The binder covers a largely acidic surface of a putative toxin from Nocardia farcinica, formed by helices and the loops and strands beside them. The binder is a 113-residue nanobody, and both chains are numbered sequentially, without an antibody scheme.

Target sequence: MQAKESFVGDSGKRRIPDDIDHGQSRLIEVKNVREQRLTEQIADDLSYCEDRGYEFVLITDDNTIIHHSLQALIDQGRIKHVKMDLQS

Starting nanobody: QVQLQESGGGLVQPGGSLRLSCAASGTIVGLRTMGWYRQAPGKERELVASIYRTGVLVYAESVEGRFTISRDNVKNTLYLQMNSLKPEDTAMYYCRDGRSGSWGQGTQVTVSS

Folding the sequences together gives this model.
Amino acid sequence: MQAKESFVGDSGKRRIPDDIDHGQSRLIEVKNVREQRLTEQIADDLSYCEDRGYEFVLITDDNTIIHHSLQALIDQGRIKHVKMDLQS
Amino acid sequence: QVQLQESGGGLVQPGGSLRLSCAASGTIVGLRTMGWYRQAPGKERELVASIYRTGVLVYAESVEGRFTISRDNVKNTLYLQMNSLKPEDTAMYYCRDGRSGSWGQGTQVTVSS
Repeated sequence: MQAKESFVGDSGKRRIPDDIDHGQSRLIEVKNVREQRLTEQIADDLSYCEDRGYEFVLITDDNTIIHHSLQALIDQGRIKHVKMDLQS
Repeated sequence: QVQLQESGGGLVQPGGSLRLSCAASGTIVGLRTMGWYRQAPGKERELVASIYRTGVLVYAESVEGRFTISRDNVKNTLYLQMNSLKPEDTAMYYCRDGRSGSWGQGTQVTVSS
């Protein structure tokens, strides 16, 4: 049985992203929510990735509304936004 | 040893403004991820705003558009500008340095008619 990898973010909080793939240099978060804002969780994940040269992949439902502050980071290429059908 | 001292709280009418300050020692504000948190009676401490060492800003939904976090690296001080204050903003406000986990002692903000 494998536990998900955790880290302590710049906020000082422990974070357990959905996946950290060191072989692909990638961190993945999956958010199945109506609207996704820029949170400390997301900002901690971003700092983790930028410190290591990792790709931050944010996966949301096709219908998830991305708040403008988070969209700005996506537009800058700092977060890779991937839409998926997360409905059963 | 990181020490944080908040100031600038007080009693203000709805719609008013306050500017909170957090003077820091034992850390360099411009090199840290720091934030403001608040706690109203009977509620859990909640994030108000964070400023990341890379300049990324995070705001709670309830304060976005009204509050601004900033820092002055010469004075080694973190700020929270609070505009359009509401009774719901009444709380003890705390400064935090994320990596050390240090908190200040807090400054009270009361928004009341």

All structures and binding changes here are computed predictions, not observations. Each variant makes one or two swaps in the parent, the best nanobody so far, and is compared with it.

Q: Do S50W and R53Q, both in CDR2, favour or disfavour complex formation?

A: They are predicted to disfavour it strongly. W50 keeps serine's hydrogen bond to target E40 and adds contact with target S11, but Q53 gives up arginine's salt bridges to target D10 and D51. Lost charge pairing, added bulk or both could be responsible.

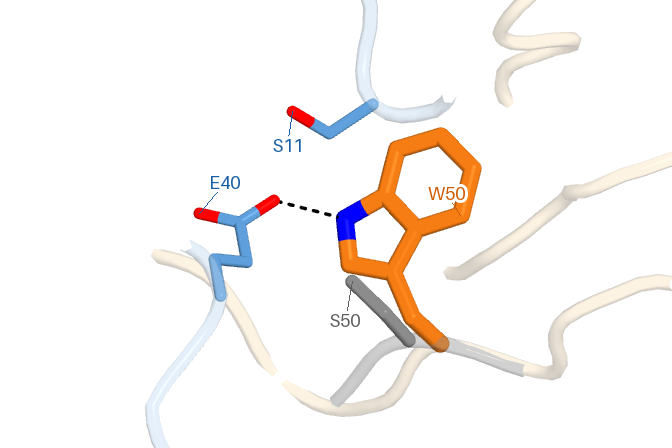
S50W beside target S11 and E40, with the old side chain gray, the new one orange and target residues blue. Each close-up shows one of several predicted models, with close polar atoms joined by dashes; the description keeps to bonds found in a majority of the models.

Q: Is R53V, together with G98Y in CDR3, neutral for binding?

A: No, it is predicted to be detrimental. Y98 lies against target D10 and S11, which glycine only grazes, and hydrogen-bonds to target E40. V53, however, loses both salt bridges, which may outweigh those gains.

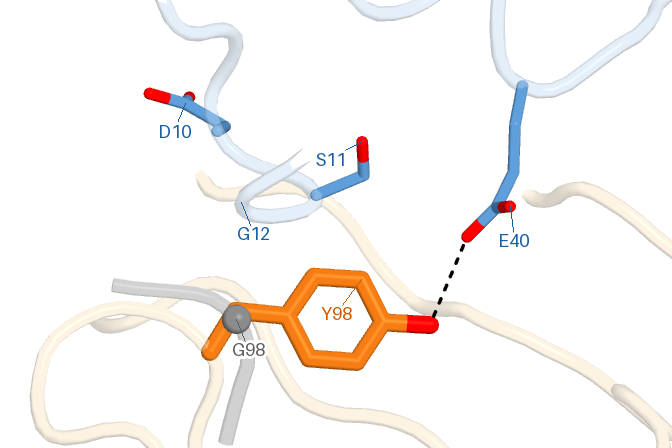
G98Y with target D10, S11, G12 and E40.

Q: Does combining R53Y with R96K in CDR3 raise binding?

A: It does in the model, and this variant becomes the parent. Y53 trades the salt bridges for packing against target D10 and a hydrogen bond to target D51. K96 keeps arginine's hydrogen bond to the backbone of target S11. These contacts do not explain the gain.

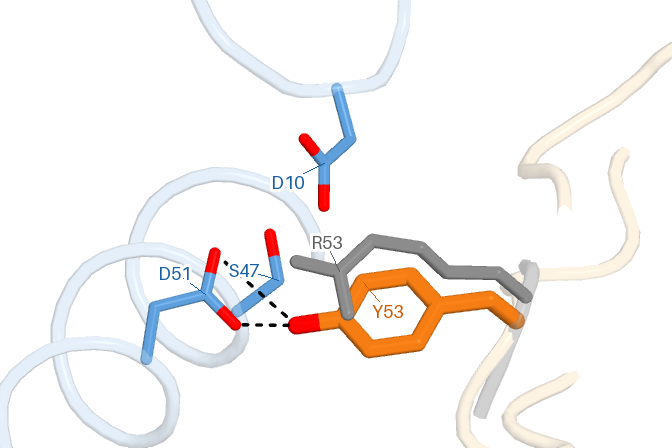
R53Y with target D10, S47 and D51.

Q: Is the nanobody a worse binder than its parent after L57I and V58D in CDR2?

A: Yes, it is predicted to bind far worse, with no reliable placement on the target. In the parent, L57 only brushes target L38, while V58 rests against target L38 and T39. Burying an acid there, near target E40, is plausibly costly, though the swaps are not separated.

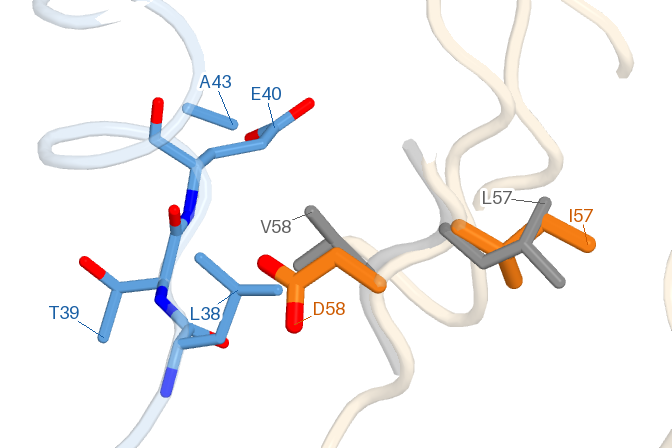
V58D and L57I laid onto the parent's pose, with target L38, T39, E40 and A43.

Q: Could G98A cost the binder some of its grip?

A: Yes, the predicted grip loosens greatly. Alanine presses against target S11, which glycine barely reaches, while binder S50 loses its hydrogen bond to target E40 and binder R99 its salt bridge to target D10. Even a methyl group here seems to disturb neighbouring contacts.

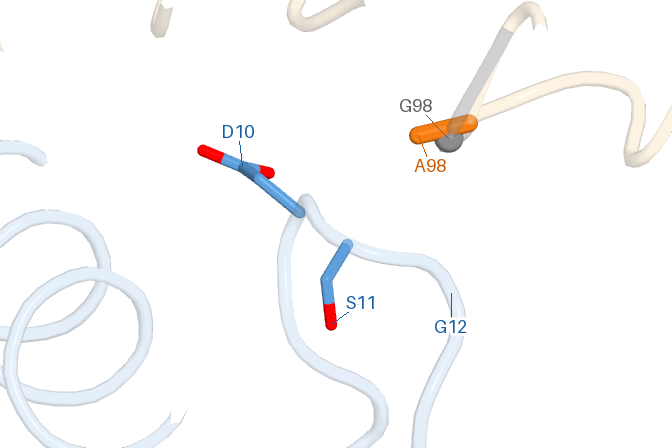
G98A with target D10, S11 and G12.

Q: Is complex formation favoured or disfavoured by Y59N in CDR2?

A: Disfavoured, the model predicts. Tyrosine and asparagine both merely skim target R37, so the contacts leave the loss unexplained.

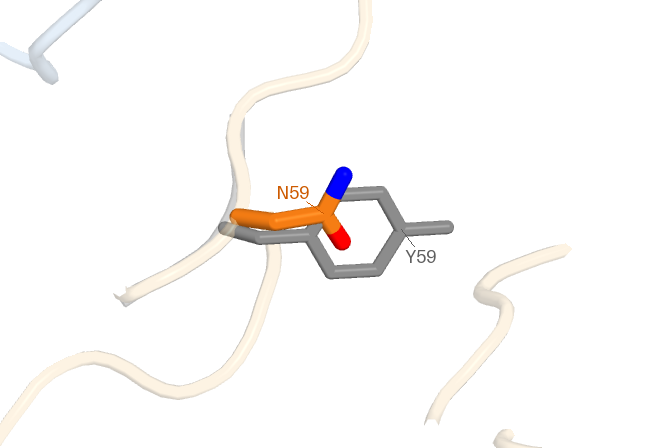
Y59N, with no target residue close enough to draw.

Q: Are Y53W and V56R, both in CDR2, neutral as far as binding goes?

A: No, they are predicted to be very detrimental, and the complex becomes uncertain. Tryptophan lacks the hydroxyl that Y53 can offer target D51. Arginine puts a long, charged chain where V56 borders target L38, A43, L46, L73 and R78, a mostly hydrophobic patch with its own positive charge. Either swap could fit poorly.

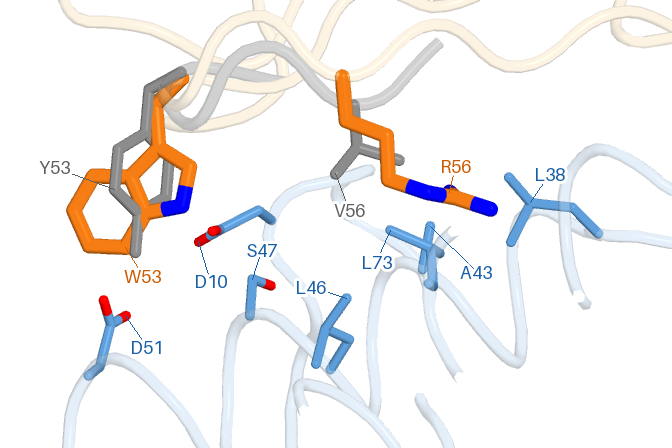
Y53W and V56R laid onto the parent's pose, with target residues including D10, L38, L46, D51 and L73.

Q: Do the CDR2 swaps Y52F and Y59K raise binding?

A: They don't; predicted binding falls sharply, and no dependable pose emerges. The parent's Y52 nestles against target D10, A43 and D44, hydrogen-bonding to that D44 and to the backbone of target E40. Phenylalanine cannot make those bonds, a likely cost, although Y59K may contribute.

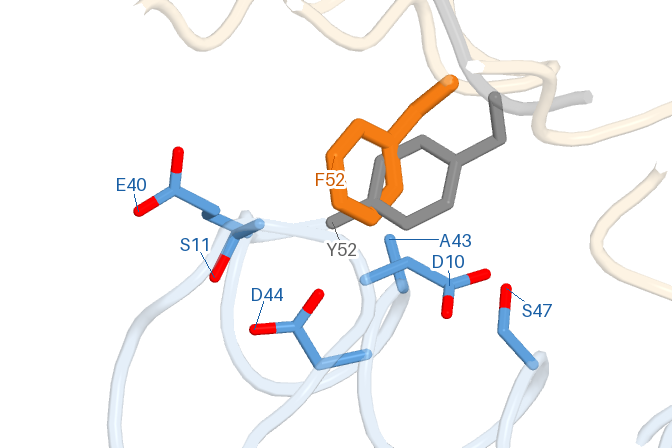
Y52F with target D10, S11, E40, A43, D44 and S47.

Q: Does the nanobody bind worse than its parent after G98E?

A: Yes, far worse by prediction. Glutamate touches target S11 but brings negative charge close to target E40. Binder Y37 and S50 lose their hydrogen bonds to that acid, and binder K96 its bond to target S11. Repulsion probably contributes, but since alanine also fares badly, losing glycine may matter in itself.

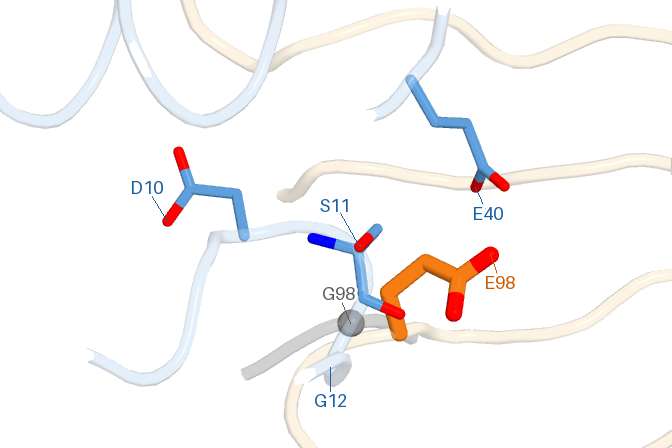
G98E with target D10, S11, G12 and E40.

Q: Could L57W cost the binder some of its hold on the target?

A: Yes, the modelled hold loosens. Like leucine, tryptophan hardly meets target L38. Elsewhere, hydrogen bonds to target H67 and R78 appear, while binder R99 loses its salt bridge to target D10, so the cost may be indirect.

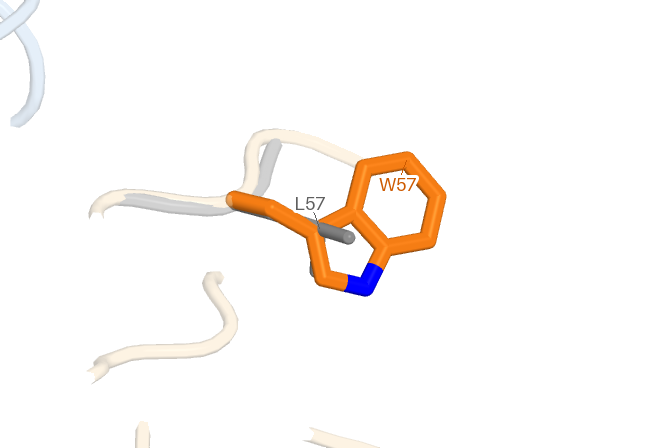
L57W, with no target residue near enough to show.

Q: Is complex formation favoured or disfavoured by S50R with V58N?

A: Strongly disfavoured in the model, which finds no convincing arrangement. Arginine may crowd the spot where small S50 hydrogen-bonds to target E40, while asparagine puts a polar group where V58 meets target L38 and T39. Neither swap can be blamed alone.

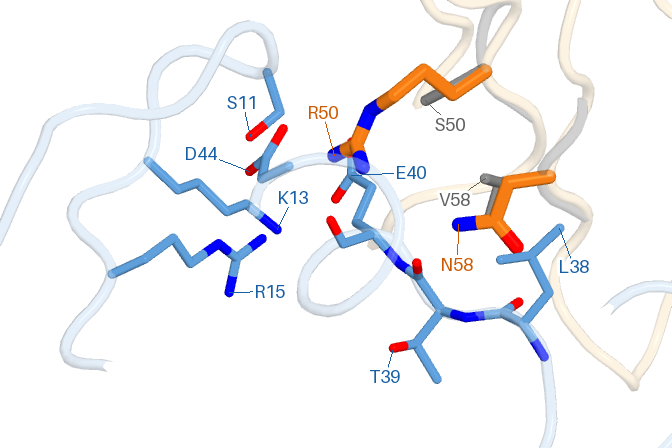
V58N and S50R laid onto the parent's pose, with target residues including S11, L38, T39, E40 and D44.

Q: Is Y52H with K96R a neutral change for binding?

A: No, it is computed to be highly detrimental, leaving the pose unresolved. Histidine may be too short to reproduce tyrosine's bonds to target E40 and D44. Arginine at binder position 96 bonds to target S11 in the starting design, but could still share the cost.

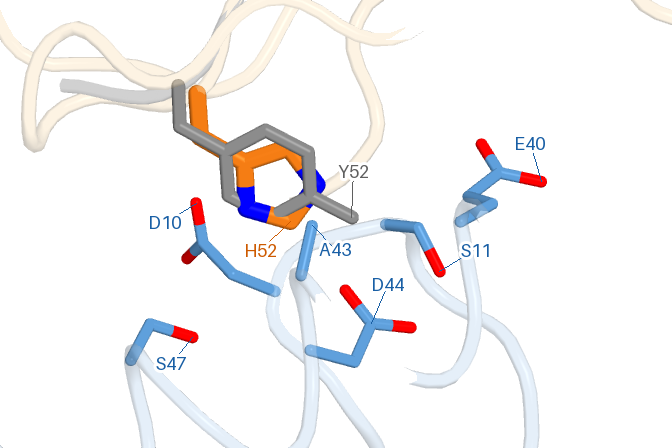
Y52H with target D10, S11, E40, A43, D44 and S47.

Q: Does Y53F raise binding?

A: It doesn't; it lowers predicted binding. Removing the hydroxyl removes the hydrogen bond to target D51, and the ring no longer stays against target D10. This position appears to need a polar group that reaches the acids.

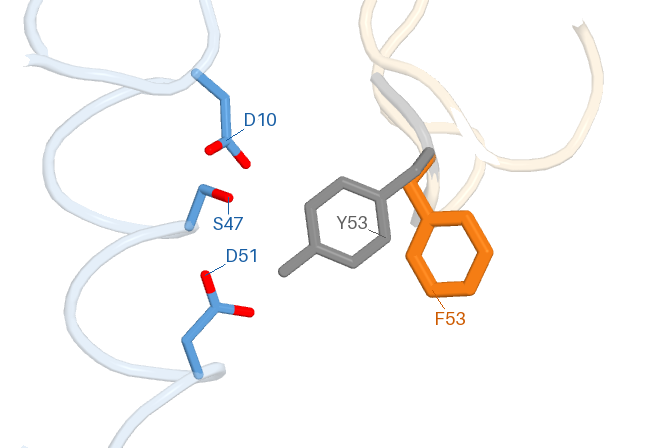
Y53F with target D10, S47 and D51.

Q: Is the nanobody a worse binder than its parent after Y52W?

A: Yes, it is expected to bind far worse. Tryptophan leans on target T39 and E40 without tyrosine's hydrogen bonds, and the pose shifts. CDR1 gains contacts with target D10 and S11, but binder Y37, L47 and S50 lose theirs with target E40. The larger ring apparently does not fit tyrosine's site.

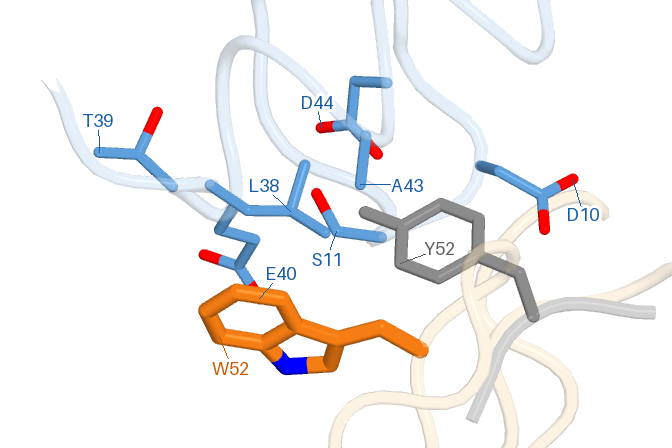
Y52W with target residues including D10, T39, E40, A43 and D44.

Q: Could K96R alone cost the binder some grip?

A: Yes, the computed grip loosens. Both side chains hydrogen-bond to the backbone of target S11, so the contacts offer no clear reason. This reversal does isolate lysine as the preferred residue, suggesting that R96K contributes to the earlier gain.

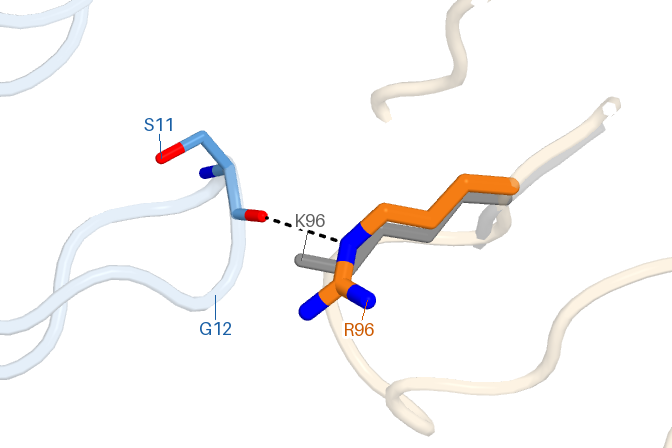
K96R with target S11 and G12.

Q: Do I28D in CDR1 and T54N in CDR2 favour or disfavour complex formation?

A: They are predicted to favour it, and both pass into the new parent. Where threonine only grazes target E50 and R78, N54 hydrogen-bonds to the first and, through its backbone, to the second. Binder Y53 gains packing and a hydrogen bond with target S47, though binder S50 loses its bond to target E40. Binder position 28 makes no lasting contact either way, so T54N is the likelier cause, but it is not tested alone.

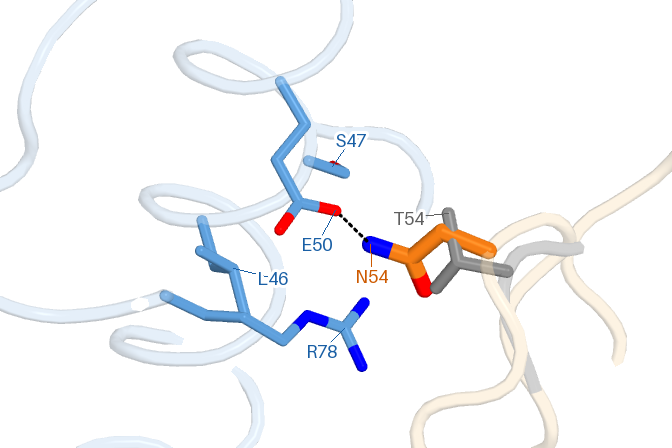
T54N with target L46, S47, E50 and R78.

Q: Is Y53R neutral as far as binding goes?

A: No, it is predicted to be beneficial, and it is kept. Arginine gives up tyrosine's contacts with target S47 but restores the salt bridges to target D10 and D51, suggesting that positive charge suits these acids better than a hydroxyl. Binder S50 and V58 also regain contacts with target E40, and binder E64 with target H67.

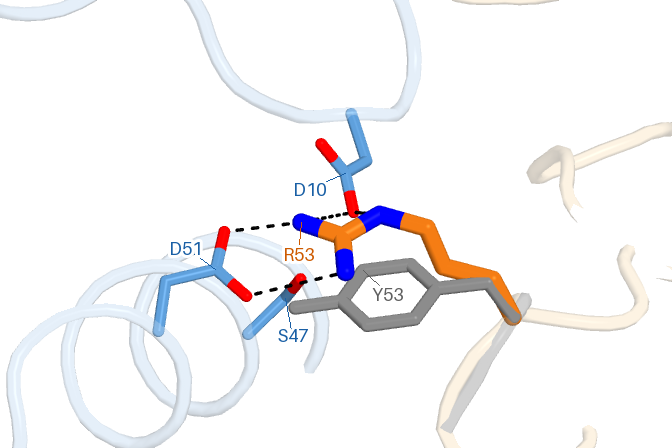
Y53R with target D10, S47 and D51.

This last variant is the best overall. It differs from the start by I28D, T54N and R96K, and is predicted to bind far better, with a confidently modelled interface.

Final nanobody: QVQLQESGGGLVQPGGSLRLSCAASGTDVGLRTMGWYRQAPGKERELVASIYRNGVLVYAESVEGRFTISRDNVKNTLYLQMNSLKPEDTAMYYCKDGRSGSWGQGTQVTVSS

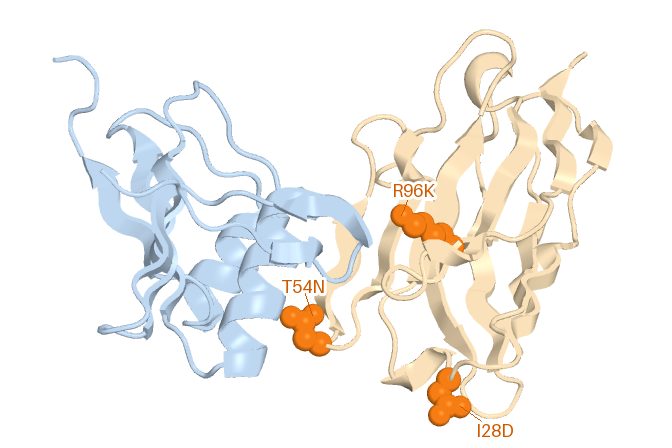
The whole final complex, with the target pale blue, the binder pale orange and side chains that differ from the start as orange spheres.

Against this target, the predictions favour a binder that meets acids with well-placed hydrogen-bond donors and positive charges. CDR2 carries much of the interface: tyrosine at 52 for target D44 and the E40 backbone, arginine at 53 for target D10 and D51, and probably asparagine at 54 for target E50. Binder Y37, L47 and a small S50 surround target E40, while valines at 56 and 58 meet target L73 and L38 respectively. Framework E64 pairs with target R37. In CDR3, the preferred design has lysine at 96 for the target S11 backbone, glycine at 98, and arginine at 99 for target D10.

The predictions argue against replacing binder Y52, G98 or Y59, against a nonpolar side chain at 53 and against tryptophan at 57. Less certainly, because the evidence comes from paired swaps, they also discourage bulk at 50 or 56 and polar groups at 58.